# An antibody Fv against the thioesterase THEM4

The starting design is an antibody Fv modelled against acyl-coenzyme A thioesterase THEM4, from a bacterium of the candidate phyla. Every structure and every verdict on binding here is computed, not measured.

Target sequence: MCFCCGPRNPVGLKLTFETLPDGRMRTYWTPRPEHQGFKEIVHGGLVATLMDEVMIRLLHALGIRAVTAELSTRFLRPLRTGKRYRFESRLLEDKGRVVTAEAEGFDEESGERVARGSAKCVRVRGPSAS

Starting design: VH: EVQLQESGPSLVKPSQTLSLTCSVTGDSTSSAFWSWIRKFPGNKLEYMGYIEDNGETLYHPSLKSRISITRDTSKNQHYLQLSSVTTEDTATYYCANIIKGYWGEGTLVTVSA VL: DIVLTQSPATLSVTPGDSVSLSCRASQSVIVILHWYQQKSHESPRLLIKYARILESGIPSRFSGSGSGTDFTLSINSVETEDFGMYFCQQLKDAIHTFGGGTKLEIK

Numbering is sequential along each chain and follows no antibody scheme. Binder residues are marked heavy-chain or light-chain.

The Fv sits over a target strand ending in E18, T19 and L20, and over the P21-D22 loop that follows. Heavy-chain F33, Y50 and I99 and light-chain L91 and H96 gather around target P21. Heavy-chain E52 forms a salt bridge with target R26, though it also lies near the like charge of target E18.

The light chain extends the footprint. Light-chain Y50 and I53 meet target L62 at the end of a helix, light-chain I30 lies along the target strand from L91 to D94, and light-chain R52 comes close to another arginine, target R123.

## Step 1: light-chain I53->Q

Light-chain I53, in CDR-L2, rests against target L62 and G63, and the edit replaces it with polar glutamine. Predicted binding is far weaker, so the starting design stays.

The variant cannot be placed on the target with confidence. Lost nonpolar contact may contribute, but without a reliable pose there is no evidence that glutamine itself cannot fit here.

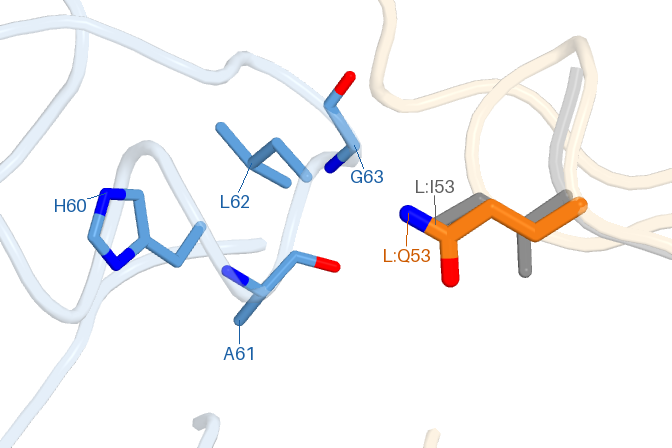
Light-chain I53->Q laid onto the earlier pose, with the old side chain in gray, the new one in orange, and target H60, A61, L62 and G63 in blue. Only one of the repeated predictions is pictured each time, with dashes for its possible hydrogen bonds; only those that persist from model to model count as bonds in the text.

## Step 2: heavy-chain Y50->E / light-chain I30->F / light-chain I53->V

Before these edits, heavy-chain Y50 touches target P21, light-chain I30 lines target L91 to D94, and light-chain I53 covers target L62 and G63. The combination underperforms in silico and is dropped.

The Fv adopts a different pose. Heavy-chain E50 forms a salt bridge with target R125, light-chain F30 meets target T19, G23, A61 and L62, and light-chain V53 grazes target L92. These contacts apparently do not repay the loss of the original arrangement, though no single edit can be blamed.

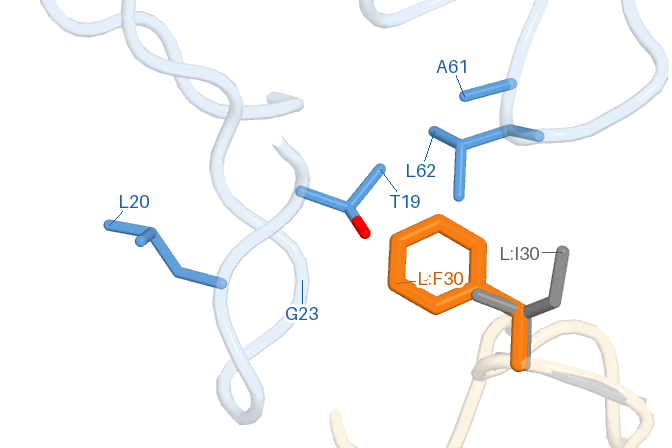
Light-chain I30->F among target T19, L20, G23, A61 and L62, with the old binder laid onto the new pose.

## Step 3: light-chain K92->R

Light-chain K92, in CDR-L3, only brushes target D22 and L91, and arginine preserves its charge. Predicted binding is essentially unchanged, and the lysine stays.

The arginine lies near target R90, which is also positive. Elsewhere, light-chain I32 gains contact with target L62, while light-chain I30 loses target D94. These gains and costs may simply cancel.

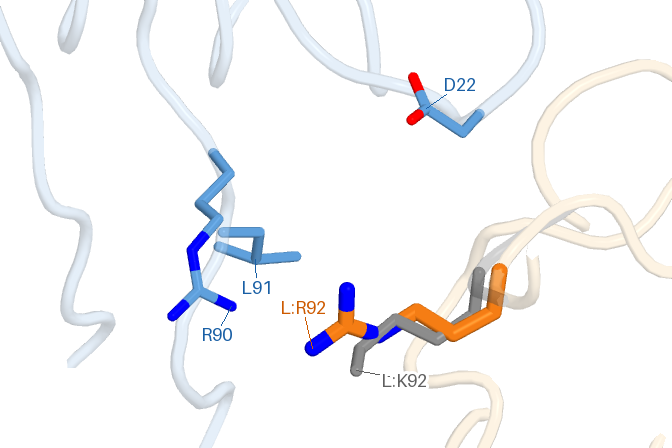
Light-chain K92->R beside target D22, R90 and L91.

## Step 4: heavy-chain I98->T

Heavy-chain I98, in CDR-H3, makes no consistent contact with the target. With the smaller, more polar threonine in its place, the variant scores far below the best design so far and is discarded.

No reliable pose emerges, and direct contacts do not explain the loss. The isoleucine may support the loop that presents its neighbour, heavy-chain I99.

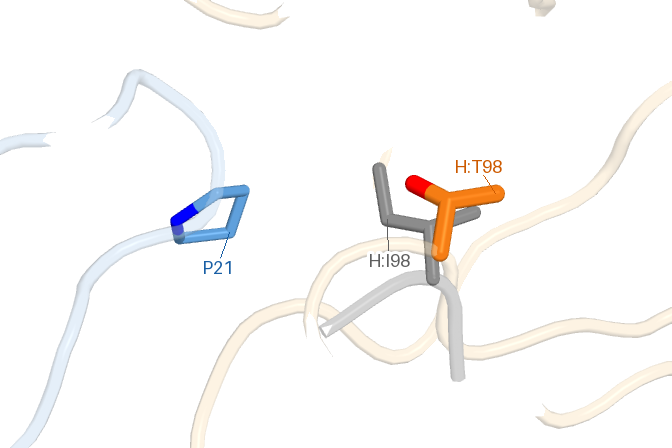
Heavy-chain I98->T laid onto the earlier pose, with target P21.

## Step 5: heavy-chain I99->P

Heavy-chain I99 lies across target T19, L20 and P21. Changing it to proline gives a much poorer predicted binder, and the edit is not kept.

The model no longer settles on a binding mode. Proline restricts the backbone and removes its amide hydrogen, so it plausibly distorts CDR-H3 where that loop meets the target strand.

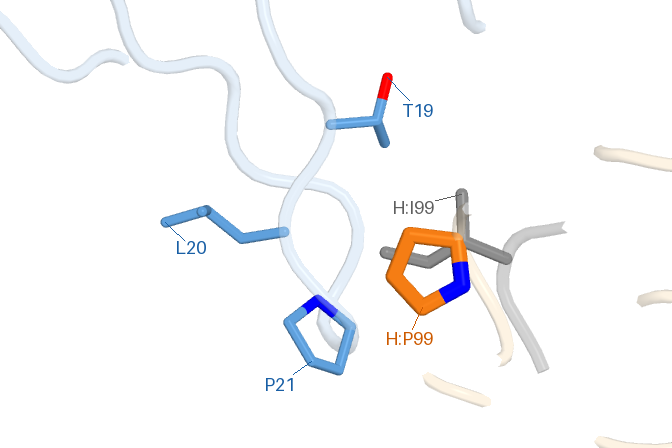
Heavy-chain I99->P with target T19, L20 and P21.

## Step 6: light-chain H96->M

Light-chain H96, in CDR-L3, presses against target P21 and hydrogen-bonds to its backbone. Methionine here is predicted to diminish binding sharply, so the histidine remains.

The resulting complex is too uncertain to read. A flexible thioether reproduces neither the flat ring of histidine nor its hydrogen-bond donor, and either loss could matter.

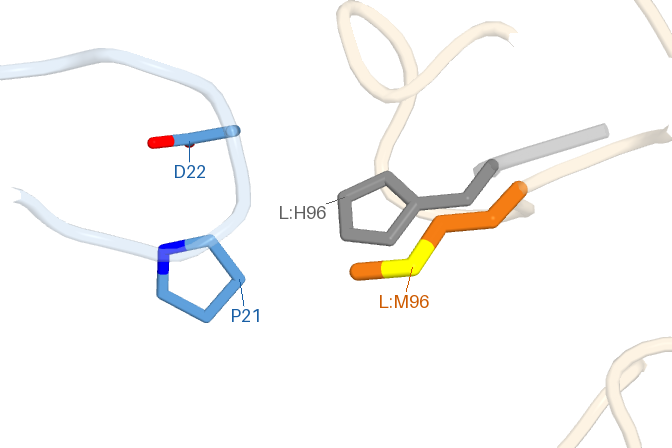
Light-chain H96->M next to target P21 and D22.

## Step 7: light-chain I32->R

Light-chain I32, in CDR-L1, makes glancing contact with target D22 and G23. The edit introduces a long, positively charged side chain. It underperforms badly in silico and is set aside.

Although the acidic target D22 is nearby, no dependable pose shows a salt bridge. Arginine may be too long, or too costly to strip of water, in a space bordered by nonpolar target L62.

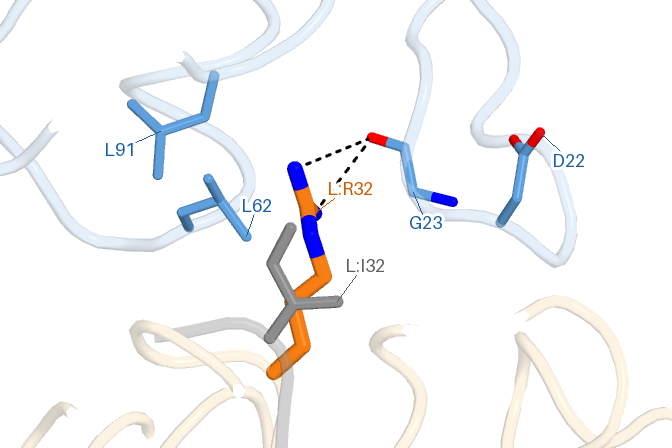
Light-chain I32->R with target D22, G23, L62 and L91.

## Step 8: light-chain Y50->P

Light-chain Y50, in CDR-L2, leans on target L62. With proline there, predicted binding is much weaker, and the starting design is still the best design so far.

The variant's position on the target is unresolved. An aromatic ring offers leucine a broad nonpolar surface, and proline probably forfeits that surface while also straining the loop.

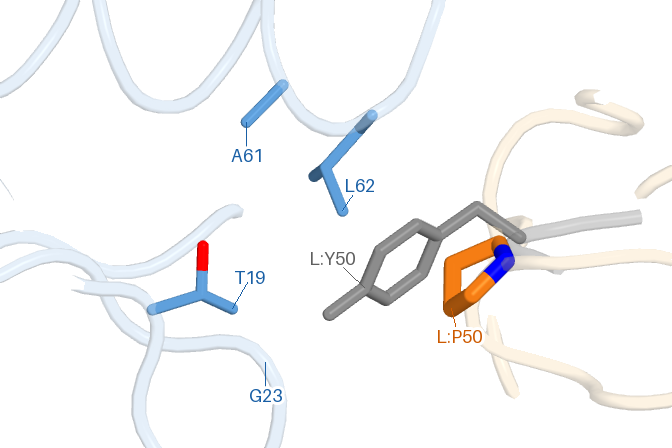
Light-chain Y50->P laid onto the earlier pose, near target T19, G23, A61 and L62.

## Step 9: heavy-chain A32->G / heavy-chain I99->V / light-chain I53->Q

Heavy-chain A32, in CDR-H1, has no lasting target contact. Heavy-chain I99 spans target T19 to P21, and light-chain I53 meets target L62 and G63. Together the edits are predicted to boost binding, and all three are carried forward.

Heavy-chain G32 just reaches target E18, heavy-chain V99 holds target T19 and P21 but gives up L20, and light-chain Q53 rests on target G63. Light-chain L91 loosens its contact with target P21. These shifts do not readily explain the gain, and no edit can be credited alone. The same glutamine that fares badly in step 1 is accommodated here, which suggests that its effect depends on the accompanying heavy-chain edits.

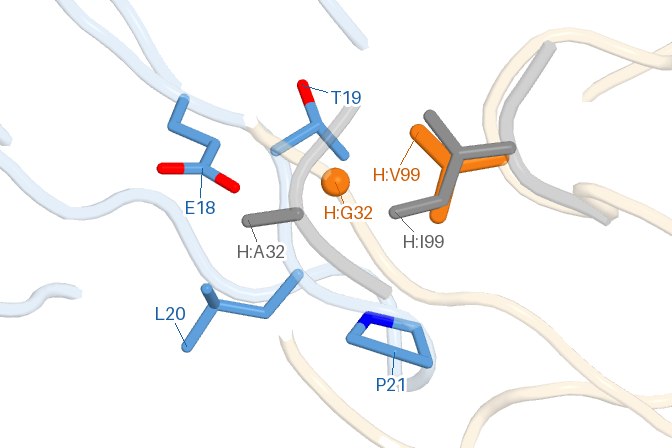
Heavy-chain A32->G / I99->V alongside target E18, T19, L20 and P21.

## Step 10: heavy-chain D53->S

Heavy-chain D53, in CDR-H2, has no regular partner on the target. The serine variant outperforms the step 9 design in silico and becomes the best design so far.

Serine finds no partner either, so contacts leave the gain unexplained. One possibility is that removing a negative charge beside heavy-chain E52 eases the approach to the acidic target E18.

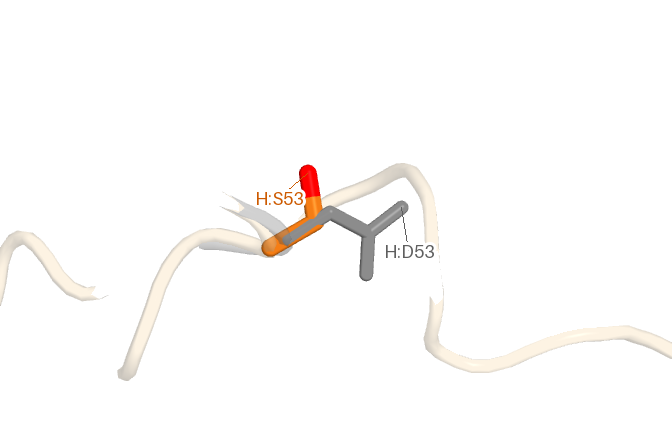
Heavy-chain D53->S, with no target residue close enough to be drawn.

## Step 11: heavy-chain F33->W / light-chain L91->V / light-chain K92->G

Heavy-chain F33 now lies against target E18, L20 and P21. Light-chain L91 skims target P21, D22 and G23, and light-chain K92 brushes target D22. The triple variant is a far poorer predicted binder and is not retained.

It yields no trustworthy pose. Tryptophan may crowd the site around target P21, or valine and glycine may loosen CDR-L3, but this step cannot separate those effects.

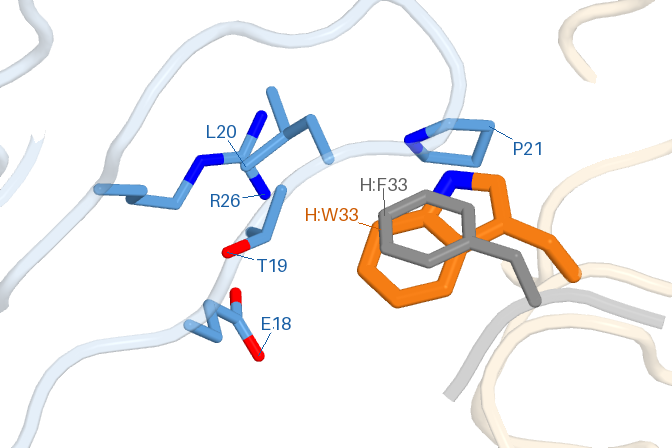
Heavy-chain F33->W with target E18, T19, L20, P21 and R26.

## Step 12: heavy-chain G32->A / light-chain R52->L / light-chain H96->Y

Heavy-chain G32 grazes target E18, light-chain R52 sits near the like-charged target R123, and light-chain H96 holds target P21 through packing and a backbone hydrogen bond. The edited Fv scores far below the best design so far, which stays in place.

Heavy-chain A32 still grazes target E18, while light-chain L52 has no stable contact. Light-chain Y96 lies against target P21 and D22 and hydrogen-bonds to the backbone of D22 instead. Heavy-chain I98 and light-chain L91 gain contact with target P21, heavy-chain V99 loses target T19, and heavy-chain E52 is no longer close to target E18.

Added packing and relief of like-charge pairs therefore do not ensure a better prediction. The bulkier tyrosine may shift how the target loop is seated, although the other edits could share responsibility.

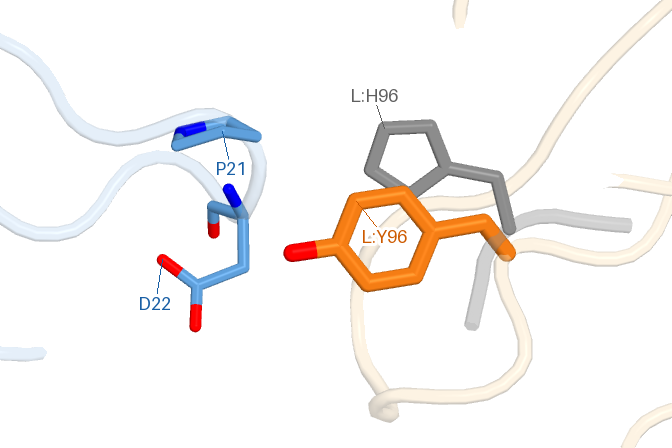
Light-chain H96->Y beside target P21 and D22.

## Step 13: light-chain I32->L

Light-chain I32 only just reaches target D22 and G23. Leucine keeps its size and nonpolar character but branches one carbon farther from the backbone. Predicted binding is stronger, and the edit is carried forward.

Light-chain L32 now nestles against target L62, alongside light-chain Y50. Its shape probably suits this nonpolar patch better than that of isoleucine, without the charge and length of the arginine in step 7.

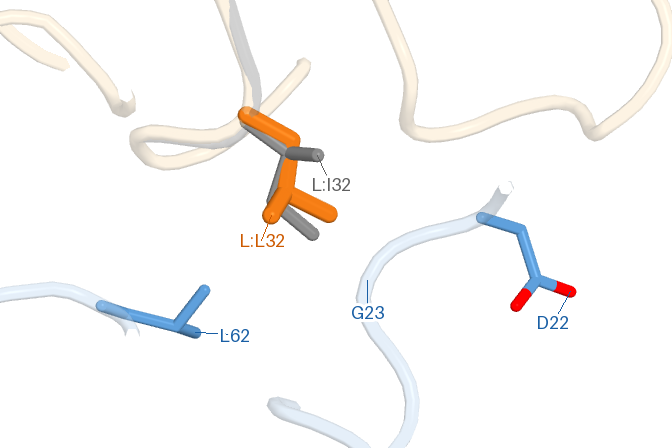
Light-chain I32->L with target D22, G23 and L62.

## Step 14: light-chain E55->D

Light-chain E55, in CDR-L2, makes no persistent target contact, and aspartate shortens it by one methylene. The variant scores about level with the best design so far, so the glutamate is kept.

Aspartate also stays clear of the target. A neutral result is consistent with preserving the charge at a position outside the contact surface.

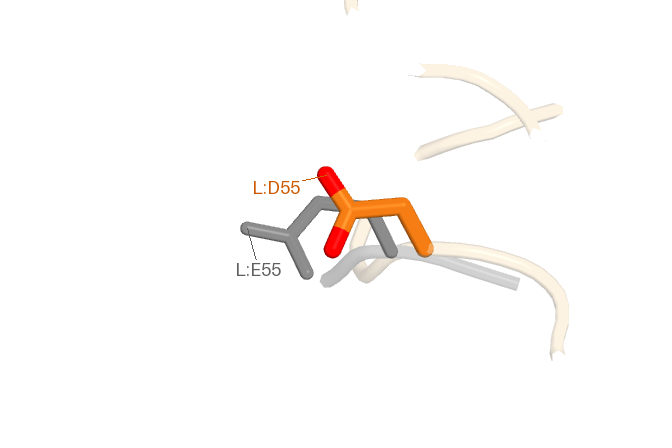
Light-chain E55->D, with no target residue near enough to appear.

## The final design and what the target wants

The best design overall comes from step 13. It carries heavy-chain A32->G / D53->S / I99->V and light-chain I32->L / I53->Q. Its predicted binding is far stronger than that of the starting design, and its interface is modelled with confidence.

Final design: VH: EVQLQESGPSLVKPSQTLSLTCSVTGDSTSSGFWSWIRKFPGNKLEYMGYIESNGETLYHPSLKSRISITRDTSKNQHYLQLSSVTTEDTATYYCANIVKGYWGEGTLVTVSA VL: DIVLTQSPATLSVTPGDSVSLSCRASQSVIVLLHWYQQKSHESPRLLIKYARQLESGIPSRFSGSGSGTDFTLSINSVETEDFGMYFCQQLKDAIHTFGGGTKLEIK

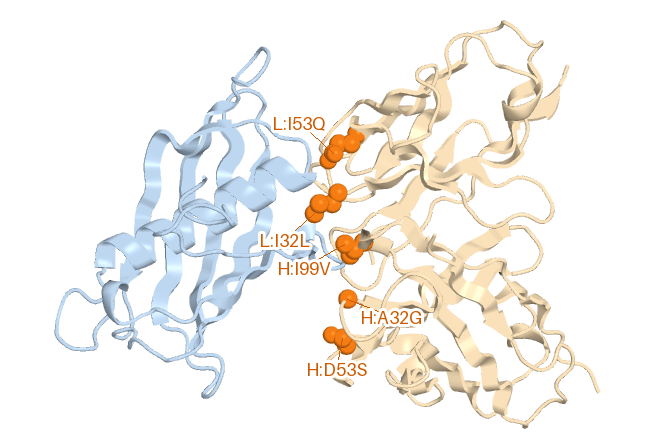
The whole final complex, with the target in pale blue, the binder in pale orange and the side chains that differ from the start as orange spheres.

The predictions favor a binder that surrounds target P21 with rings and compact nonpolar side chains: heavy-chain F33, Y50 and V99, and light-chain H96. The histidine still touches target P21 in the final model, although its earlier hydrogen bond is no longer evident. Beside this cluster, the acidic heavy-chain E52 pairs with target R26.

At target L62, they favor an aromatic ring at light-chain position 50 and leucine at light-chain position 32, with light-chain I30 covering the nearby target L91. Light-chain Q53 rests on target G63 and now hydrogen-bonds to the backbone of target A61 and L62, chemistry that suits the end of a helix. That glutamine is favored only in designs that also carry heavy-chain G32 and V99. Away from direct contact, the predictions prefer serine to aspartate at heavy-chain position 53 and isoleucine to threonine at heavy-chain position 98.

They disfavor proline at heavy-chain position 99 or light-chain position 50, arginine at light-chain position 32, and methionine at light-chain position 96. Larger rings at heavy-chain position 33 and light-chain position 96 are suspect too, though they appear only alongside other edits. On the whole, the predictions favor modest changes of shape that preserve the packing around target P21 and L62.